# Binder swaps at the surface of a bacterial Ap4A hydrolase

The target is bis(5'-nucleosyl)-tetraphosphatase [asymmetrical], from Bacteria.

Target sequence: MRQVRACGVILFRKTPHLTYLLLKHRHRFDLPKGHLEEGENDLQCALREMEEETGIPRTDVVLDPTFSYSETYHPVEARFGPEPVEKTLMIYLGWLNRDRPLKLTEHVGYEWRLWTPPHHIQRYTINPLLAKIEEHFTSNPEVLRVDPPAAS

Starting binder, a 67-residue minibinder: MVYVIIEDEGDYFSVRALDENGKPVPIDPEYAKRLVKAKTLEEVKAILREWLSSKGYSESEYEILVE

Co-folded model of the target and the binder:
């Protein structure tokens, strides 16, 4: 069975409220993500796909090195032919440190959704991802701390 | 009960089927060949309903989810 990897980022903002980014397709919500390219590692792929799909440069984002989400499933997808593939999806947690409008390429819209667990947005991927993030915030409350710009 | 998940990826559709225990249910190759050529969600759904009917499932024995 062919093995493929896709990588993406769920983006959060802390201020003025804790929010996370959902992209919109015609029929569902999505995250900026895409397939690994030759020569990339997972983090490089996730940041490239974020840049391509949202216009947010990676220099505006701080990834949490202690969080990742993975799932493996077996879809049929046209780019790989009629045989199912073993697809591993990796999602990293990113903090956006600068407010700016998005420049979408393939999505029809986006929204910054208020963090209000428990989440019942989309049964596969998004709900379990947000549940894992909730556990992560509970276990690591320091990641939610907002530091003043001159607080040195 | 079979859950069929369709994800609209923009340029293509990603399709999988699971049983009630979350295990993959293989899509028969002749239907998979049609799925990879489909261009609309309605085409994908129609092909999947034909496949599920060919396996003997009534409409109450499956759910098609668009995510």

Every structure and every binding outcome described here is computed; none has been measured in a laboratory.

## Binder strands 1 and 3 beside H27 and R28

Trial 1 makes the swap V66L in strand 3 of the starting binder, which serves as the first incumbent. Introducing V66L into the binder is predicted to keep its affinity for the target about the same. V66 lies against the target's H27, and L66 does too. Both side chains are hydrophobic and close in size, which probably explains the small effect. The incumbent stays as it was.

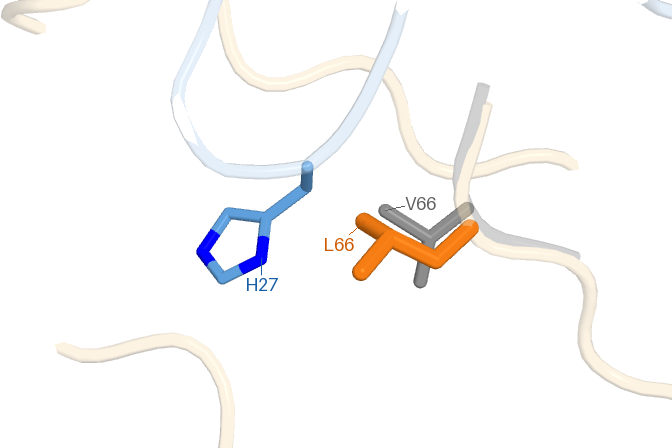
Close-up of V66L at target residue H27, with the old side chain in gray, the new one in orange and the target in blue. These views use one predicted model apiece and draw its polar contacts as dashes; some don't hold up in repeat predictions, and the text doesn't count them.

Trial 2 makes the swap D8E in strand 1. It seems from the modelling that D8E, when placed in the incumbent, is inconsequential for binding. The backbone of residue 8 hydrogen-bonds to the target's R28 before and after, while the side chain's contact with H27 is lost. Nearby, Y12 and S14 let go of the target's E77, and the backbone of F13 gains a hydrogen bond with that of A78. The swap keeps the negative charge, which likely suits a site next to R28. The incumbent is unchanged.

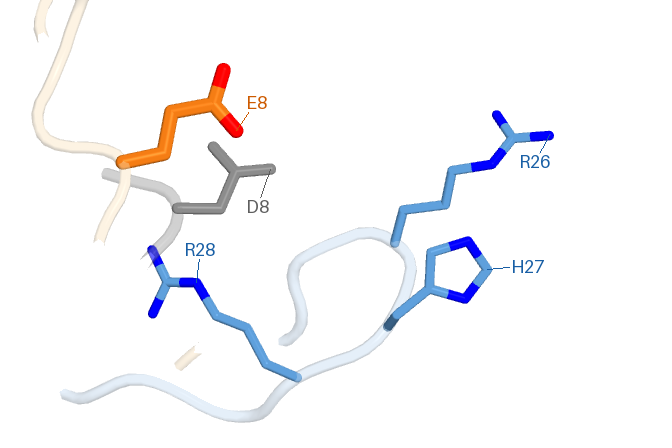
Close-up of D8E near target residues R26, H27 and R28.

## Around Y124 and R28

Trial 3 makes the swap L18A in strand 2. As a result of L18A, predicted affinity holds. L18 rests against the target's Y124, whereas the much smaller A18 only grazes it. Elsewhere, Y12 gains a hydrogen bond to R79 and the backbone of F13 pairs with that of A78. These gains may offset the lost hydrophobic contact. L18 remains in the incumbent.

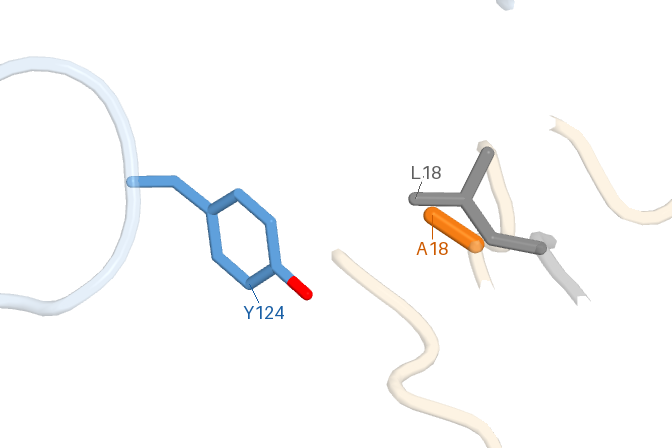
Close-up of L18A at target residue Y124.

Trial 4 makes two swaps, E7Q in strand 1 and E9Y in the loop that follows. Introducing E7Q and E9Y into the binder is predicted to raise its affinity for the target. E9 forms a salt bridge with the target's R28 but also sits near D30, which has the same negative charge. Y9 gives up the salt bridge and lays its ring against R28 instead. E7 also touches R28, while Q7 makes only marginal contact with R28, Y73 and Y124. Y12 gains a hydrogen bond to R79, and L18 loses its contact with Y124. Relief from the repulsion at D30 is one plausible reason for the gain, but the swaps arrive together, so neither can be credited alone. Both are carried forward in the new incumbent.

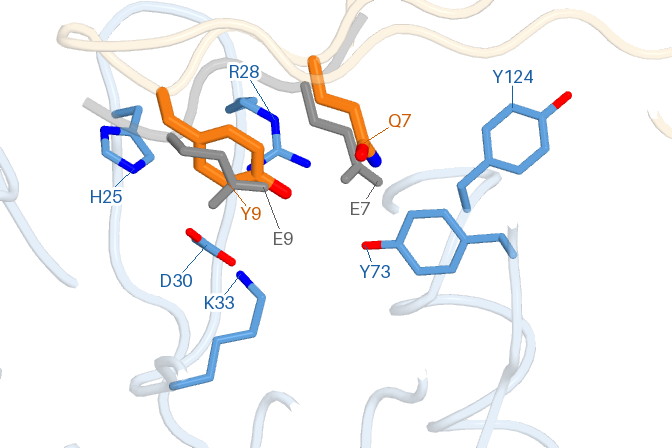
Close-up of E7Q and E9Y among target residues H25, R28, D30, K33, Y73 and Y124.

## Strand 2 and helix 1 along V76 to P82

Trial 5 makes two swaps, I5L in strand 1 and V15W in strand 2. It seems from the prediction that I5L and V15W, when placed together in the incumbent, are unfavorable to binding. Residue 5 touches the target's Y124 as either isoleucine or leucine. At position 15 the backbone pairing with V76 survives, and the indole adds contact with V76 and A78. S14, however, loses its hydrogen bond to E77. Tryptophan may simply be too bulky here, though the pairing of swaps leaves that open. Neither is kept.

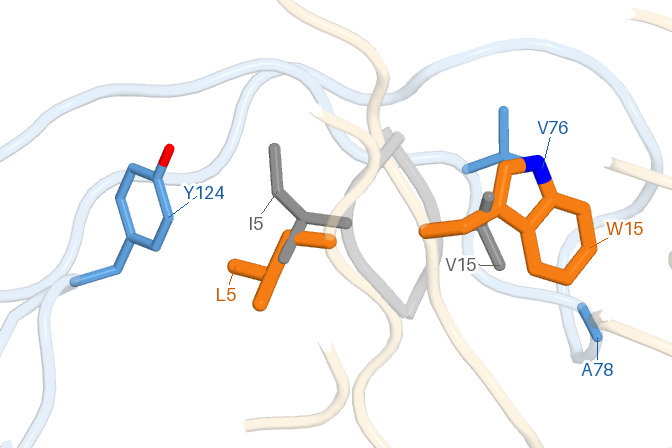
Close-up of I5L and V15W near target residues V76, A78 and Y124.

Trial 6 makes two swaps, R16W in strand 2 and K33T in helix 1. As a result of R16W and K33T, predicted affinity holds. R16 lies against the target's Y73, and W16 reaches P75 and Y124 as well. K33 rests on P82, a contact that the shorter T33 almost gives up. A gain at one position may be balanced by a loss at the other, but the pair cannot show this. The incumbent keeps R16 and K33.

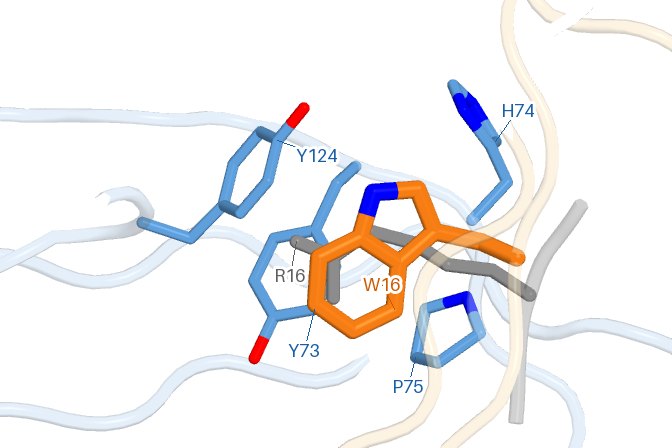
Close-up of R16W near target residues Y73, H74, P75 and Y124.

Trial 7 makes the swap V36N in helix 1. Introducing V36N into the binder is predicted to lower its affinity for the target by a large margin. V36 sits against the target's A78 and P82. N36 keeps A78, loses P82, and adds side-chain hydrogen bonds to the backbone of A78 and G81. Q7, Y9 and R16 also pick up contacts, yet the outcome is still poor. The likely reason is that a polar amide replaces a hydrophobic side chain on a largely nonpolar patch. V36 stays.

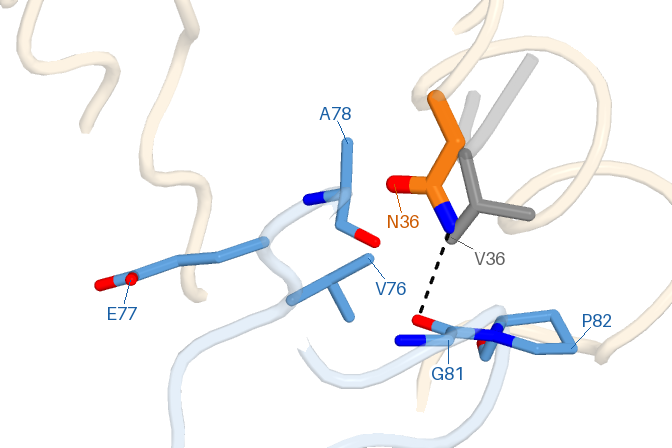
Close-up of V36N near target residues V76, E77, A78, G81 and P82.

Trial 8 makes the swap I27Q in a binder loop. It seems from the computed ranking that I27Q, when placed in the incumbent, is unfavorable to binding. Residue 27 is at the rim, only just reaching the target's V76 as either isoleucine or glutamine. The visible change is at Y12, which loses both its hydrogen bond to R79 and its packing there. Putting a polar side chain beside V76 may contribute, but the direct contacts explain little. I27 is retained.

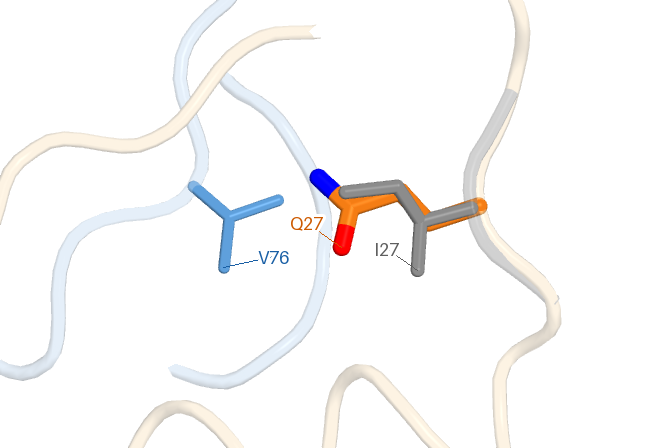
Close-up of I27Q near target residue V76.

## Strand 1 between Y124 and R28

Trial 9 makes the swap I5M in strand 1. As a result of I5M, predicted affinity decreases greatly. I5 lies against the target's Y124, and so does M5; no other contact is seen to change. Both side chains are hydrophobic, so the contacts do not explain the size of the drop. The incumbent keeps I5.

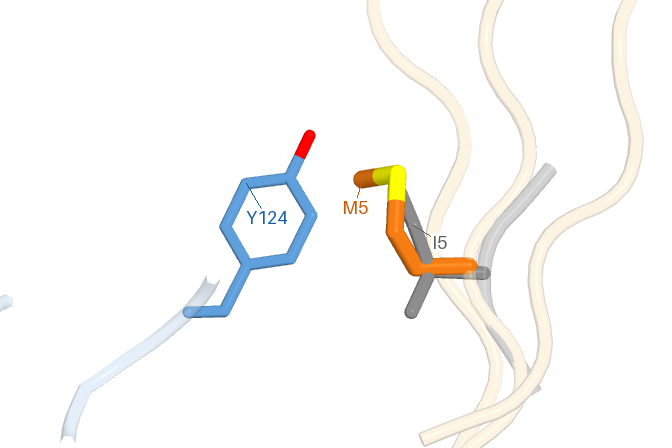
Close-up of I5M at target residue Y124.

Trial 10 makes the swap D8E again, now in the incumbent that carries Q7 and Y9. Introducing D8E into this binder is predicted to keep its affinity for the target about the same. D8 is only marginally in contact with the target's R28, and E8 is similarly peripheral to H25, H27 and R28. Q7 gains contact with R28, and Y9 with H25. As before, the negative charge is preserved, which probably matters more than the added length. D8 stays.

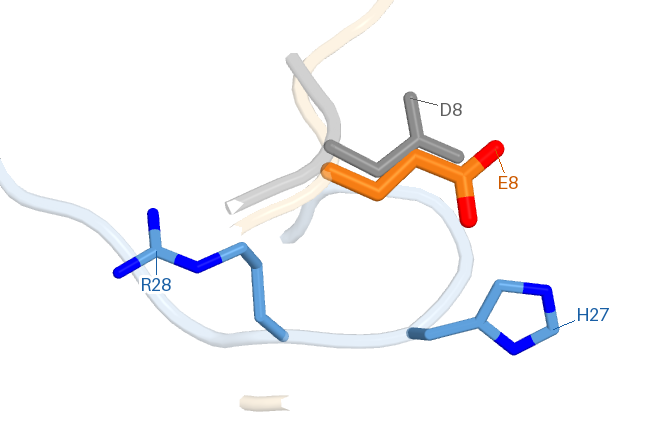
Close-up of D8E near target residues H27 and R28.

Trial 11 makes the swap D8R at the same position. It seems from the modelling that D8R, when placed in the incumbent, is strongly unfavorable to binding. The binder shifts on the target, and R8 has no lasting contact with it. Y9 leaves R28 for H35 and K87, Y3 moves onto Y124, and the side chain of E67 loses its hydrogen bonds to the backbone of R123 and Y124. A positive charge brought close to the target's R28 would be expected to repel it, which fits the shift. D8 stays.

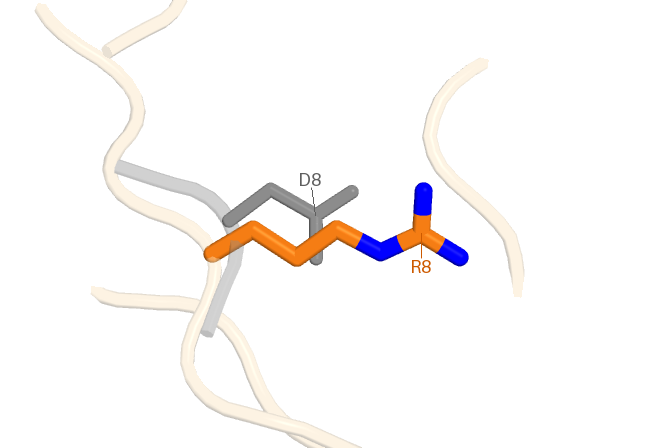
Close-up of D8R, with the old binder laid onto the new pose and no target residue close enough to be drawn.

## Strand 2 at V76 and the binder's C-terminus

Trial 12 makes two swaps, V15Y in strand 2 and E67A at the C-terminal residue. As a result of V15Y and E67A, predicted affinity decreases. Y15 keeps the backbone pairing with the target's V76 and adds side-chain contact there. E67 hydrogen-bonds through its side chain to the backbone of R123 and Y124 and also touches Q122; A67 retains only its backbone hydrogen bond to R28. S14 loses its contacts with E77, and Y9 its contact with R28. Alanine has no polar group to replace the carboxylate, a likely cost, but the share due to V15Y is unknown. Neither swap is kept.

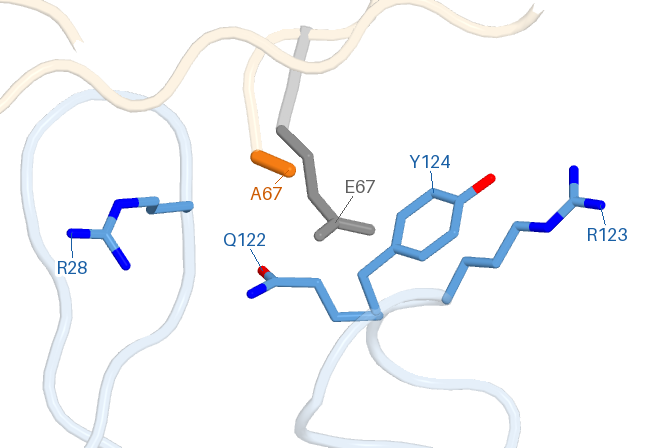
Close-up of E67A near target residues R28, Q122, R123 and Y124.

Trial 13 makes the swap V15L in strand 2. Introducing V15L into the binder is predicted to keep its affinity for the target about the same. Both V15 and L15 pair with the target's V76 through the backbone, and no other contact changes. The modest difference in size between two hydrophobic side chains probably accounts for this. V15 remains.

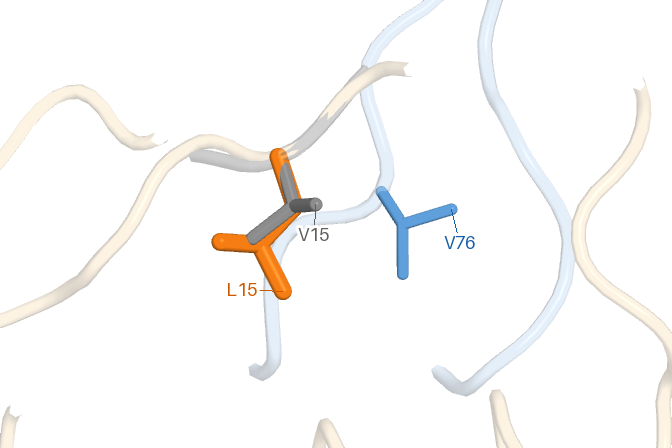
Close-up of V15L near target residue V76.

## The strand face near Y124 and T125

Trial 14 makes the swap Y3H in strand 1. It seems from the prediction that Y3H, when placed in the incumbent, is favorable to binding. Neither Y3 nor H3 has a lasting contact with the target. The change appears at L65 in strand 3, which now rests against R123 and Y124. How the swap brings this about is not clear from the contacts. H3 is carried forward in the new incumbent.

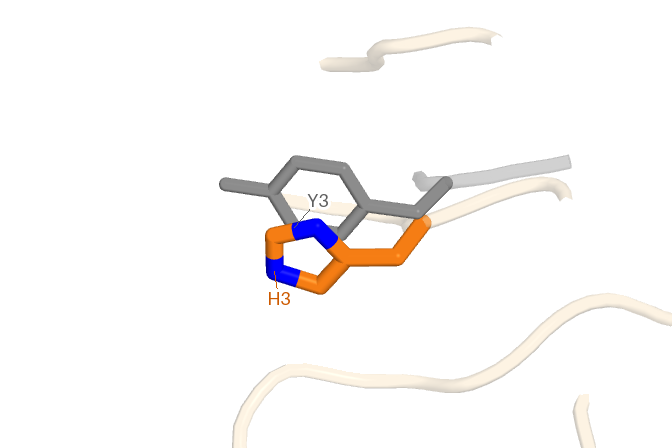
Close-up of Y3H, with no target residue close enough to be drawn.

Trial 15 makes the swap R16W in strand 2, alone and in the incumbent that carries H3. As a result of R16W, predicted affinity increases. R16 touches only the target's Y73, while W16 spans Y73, P75 and T125. H3 gains packing and a hydrogen bond with Y124, and Q7 reaches T125. In exchange, Y9 leaves R28, Y12 loses its hydrogen bond to R79, and L65 leaves R123. The large aromatic surface of tryptophan beside Y73 and P75 is the likely source of the gain. W16 joins the new incumbent.

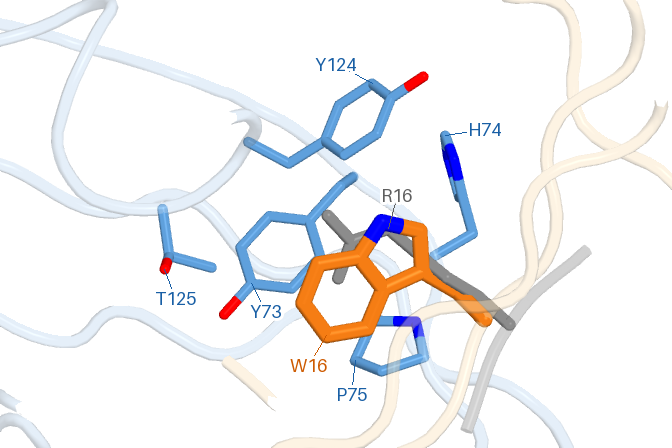
Close-up of R16W near target residues Y73, H74, P75, Y124 and T125.

Trial 16 makes two swaps, D8F in strand 1 and E67D at the C-terminus. Introducing D8F and E67D into the binder is predicted to lower its affinity for the target by a large margin. The backbone of D8 hydrogen-bonds to the target's R28, but F8 only skims that residue. D67 keeps most of the contacts E67 makes with Q122, Y124 and T125, though it loses the one with R123 and some backbone hydrogen bonds. Loss of the negative charge beside R28 may weigh most, but the two swaps are not separated. Both are dropped.

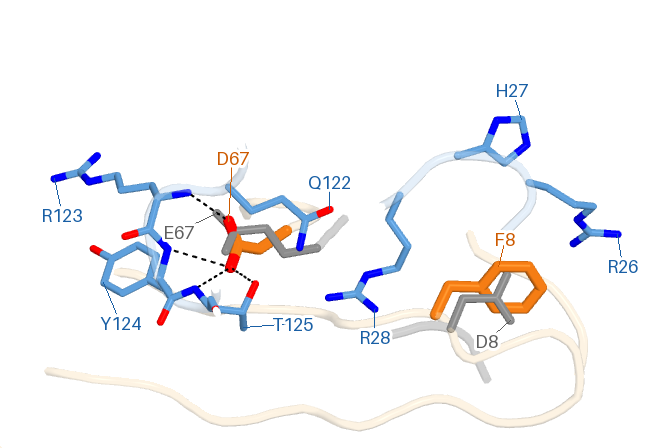
Close-up of D8F and E67D near target residues R26, H27, R28, Q122, R123, Y124 and T125.

## The complete design

The best design is the one from trial 15, carrying Y3H, E7Q, E9Y and R16W. It is predicted to bind far better than the starting binder, with a confidently modelled interface.

Final binder sequence: MVHVIIQDYGDYFSVWALDENGKPVPIDPEYAKRLVKAKTLEEVKAILREWLSSKGYSESEYEILVE

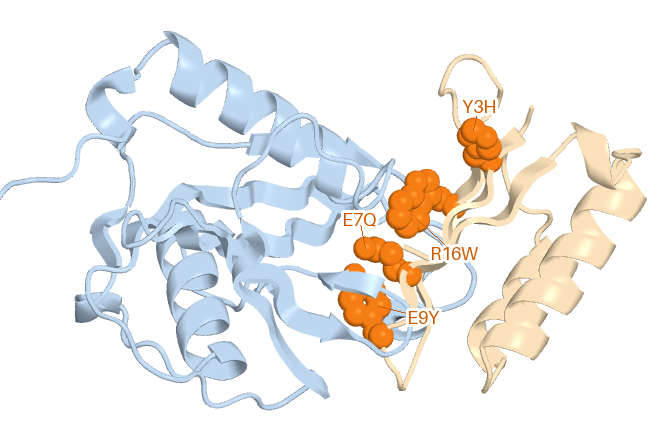
The whole final complex, with the target in pale blue, the binder in pale orange, and the side chains that differ from the start as orange spheres.

## What this target wants from a binder

The predictions favor a broad aromatic side chain at binder position 16, where tryptophan covers the target's Y73, P75 and T125. It helps when tested alone, but shows no net gain alongside K33T in an earlier incumbent.

Next to the target's R28, they favor an acid at position 8. Aspartate and glutamate are interchangeable there, arginine is strongly disfavored, and phenylalanine fares badly in a pair with E67D. Position 9 is different: with D30 nearby, tyrosine replaces glutamate in a better design, though E7Q comes with it.

Facing A78 and P82, position 36 should stay hydrophobic, since even an asparagine that gains hydrogen bonds is heavily penalized. Position 27, at the rim, also prefers isoleucine to glutamine. Position 15 accepts valine or leucine, while tryptophan and tyrosine appear only in weaker pairs. Isoleucine is the safe choice at position 5 against Y124, for reasons the contacts do not reveal. Position 18 is more forgiving, as alanine is tolerated there.

At the C-terminus, E67 is worth keeping for its hydrogen bonds along R123 to T125, although its replacements are tested only in company. Histidine at position 3 is favored, with a direct contact to Y124 appearing only once W16 is present. Above all, the predictions advise against placing positive charge beside R28 or polar groups on the A78 and P82 patch.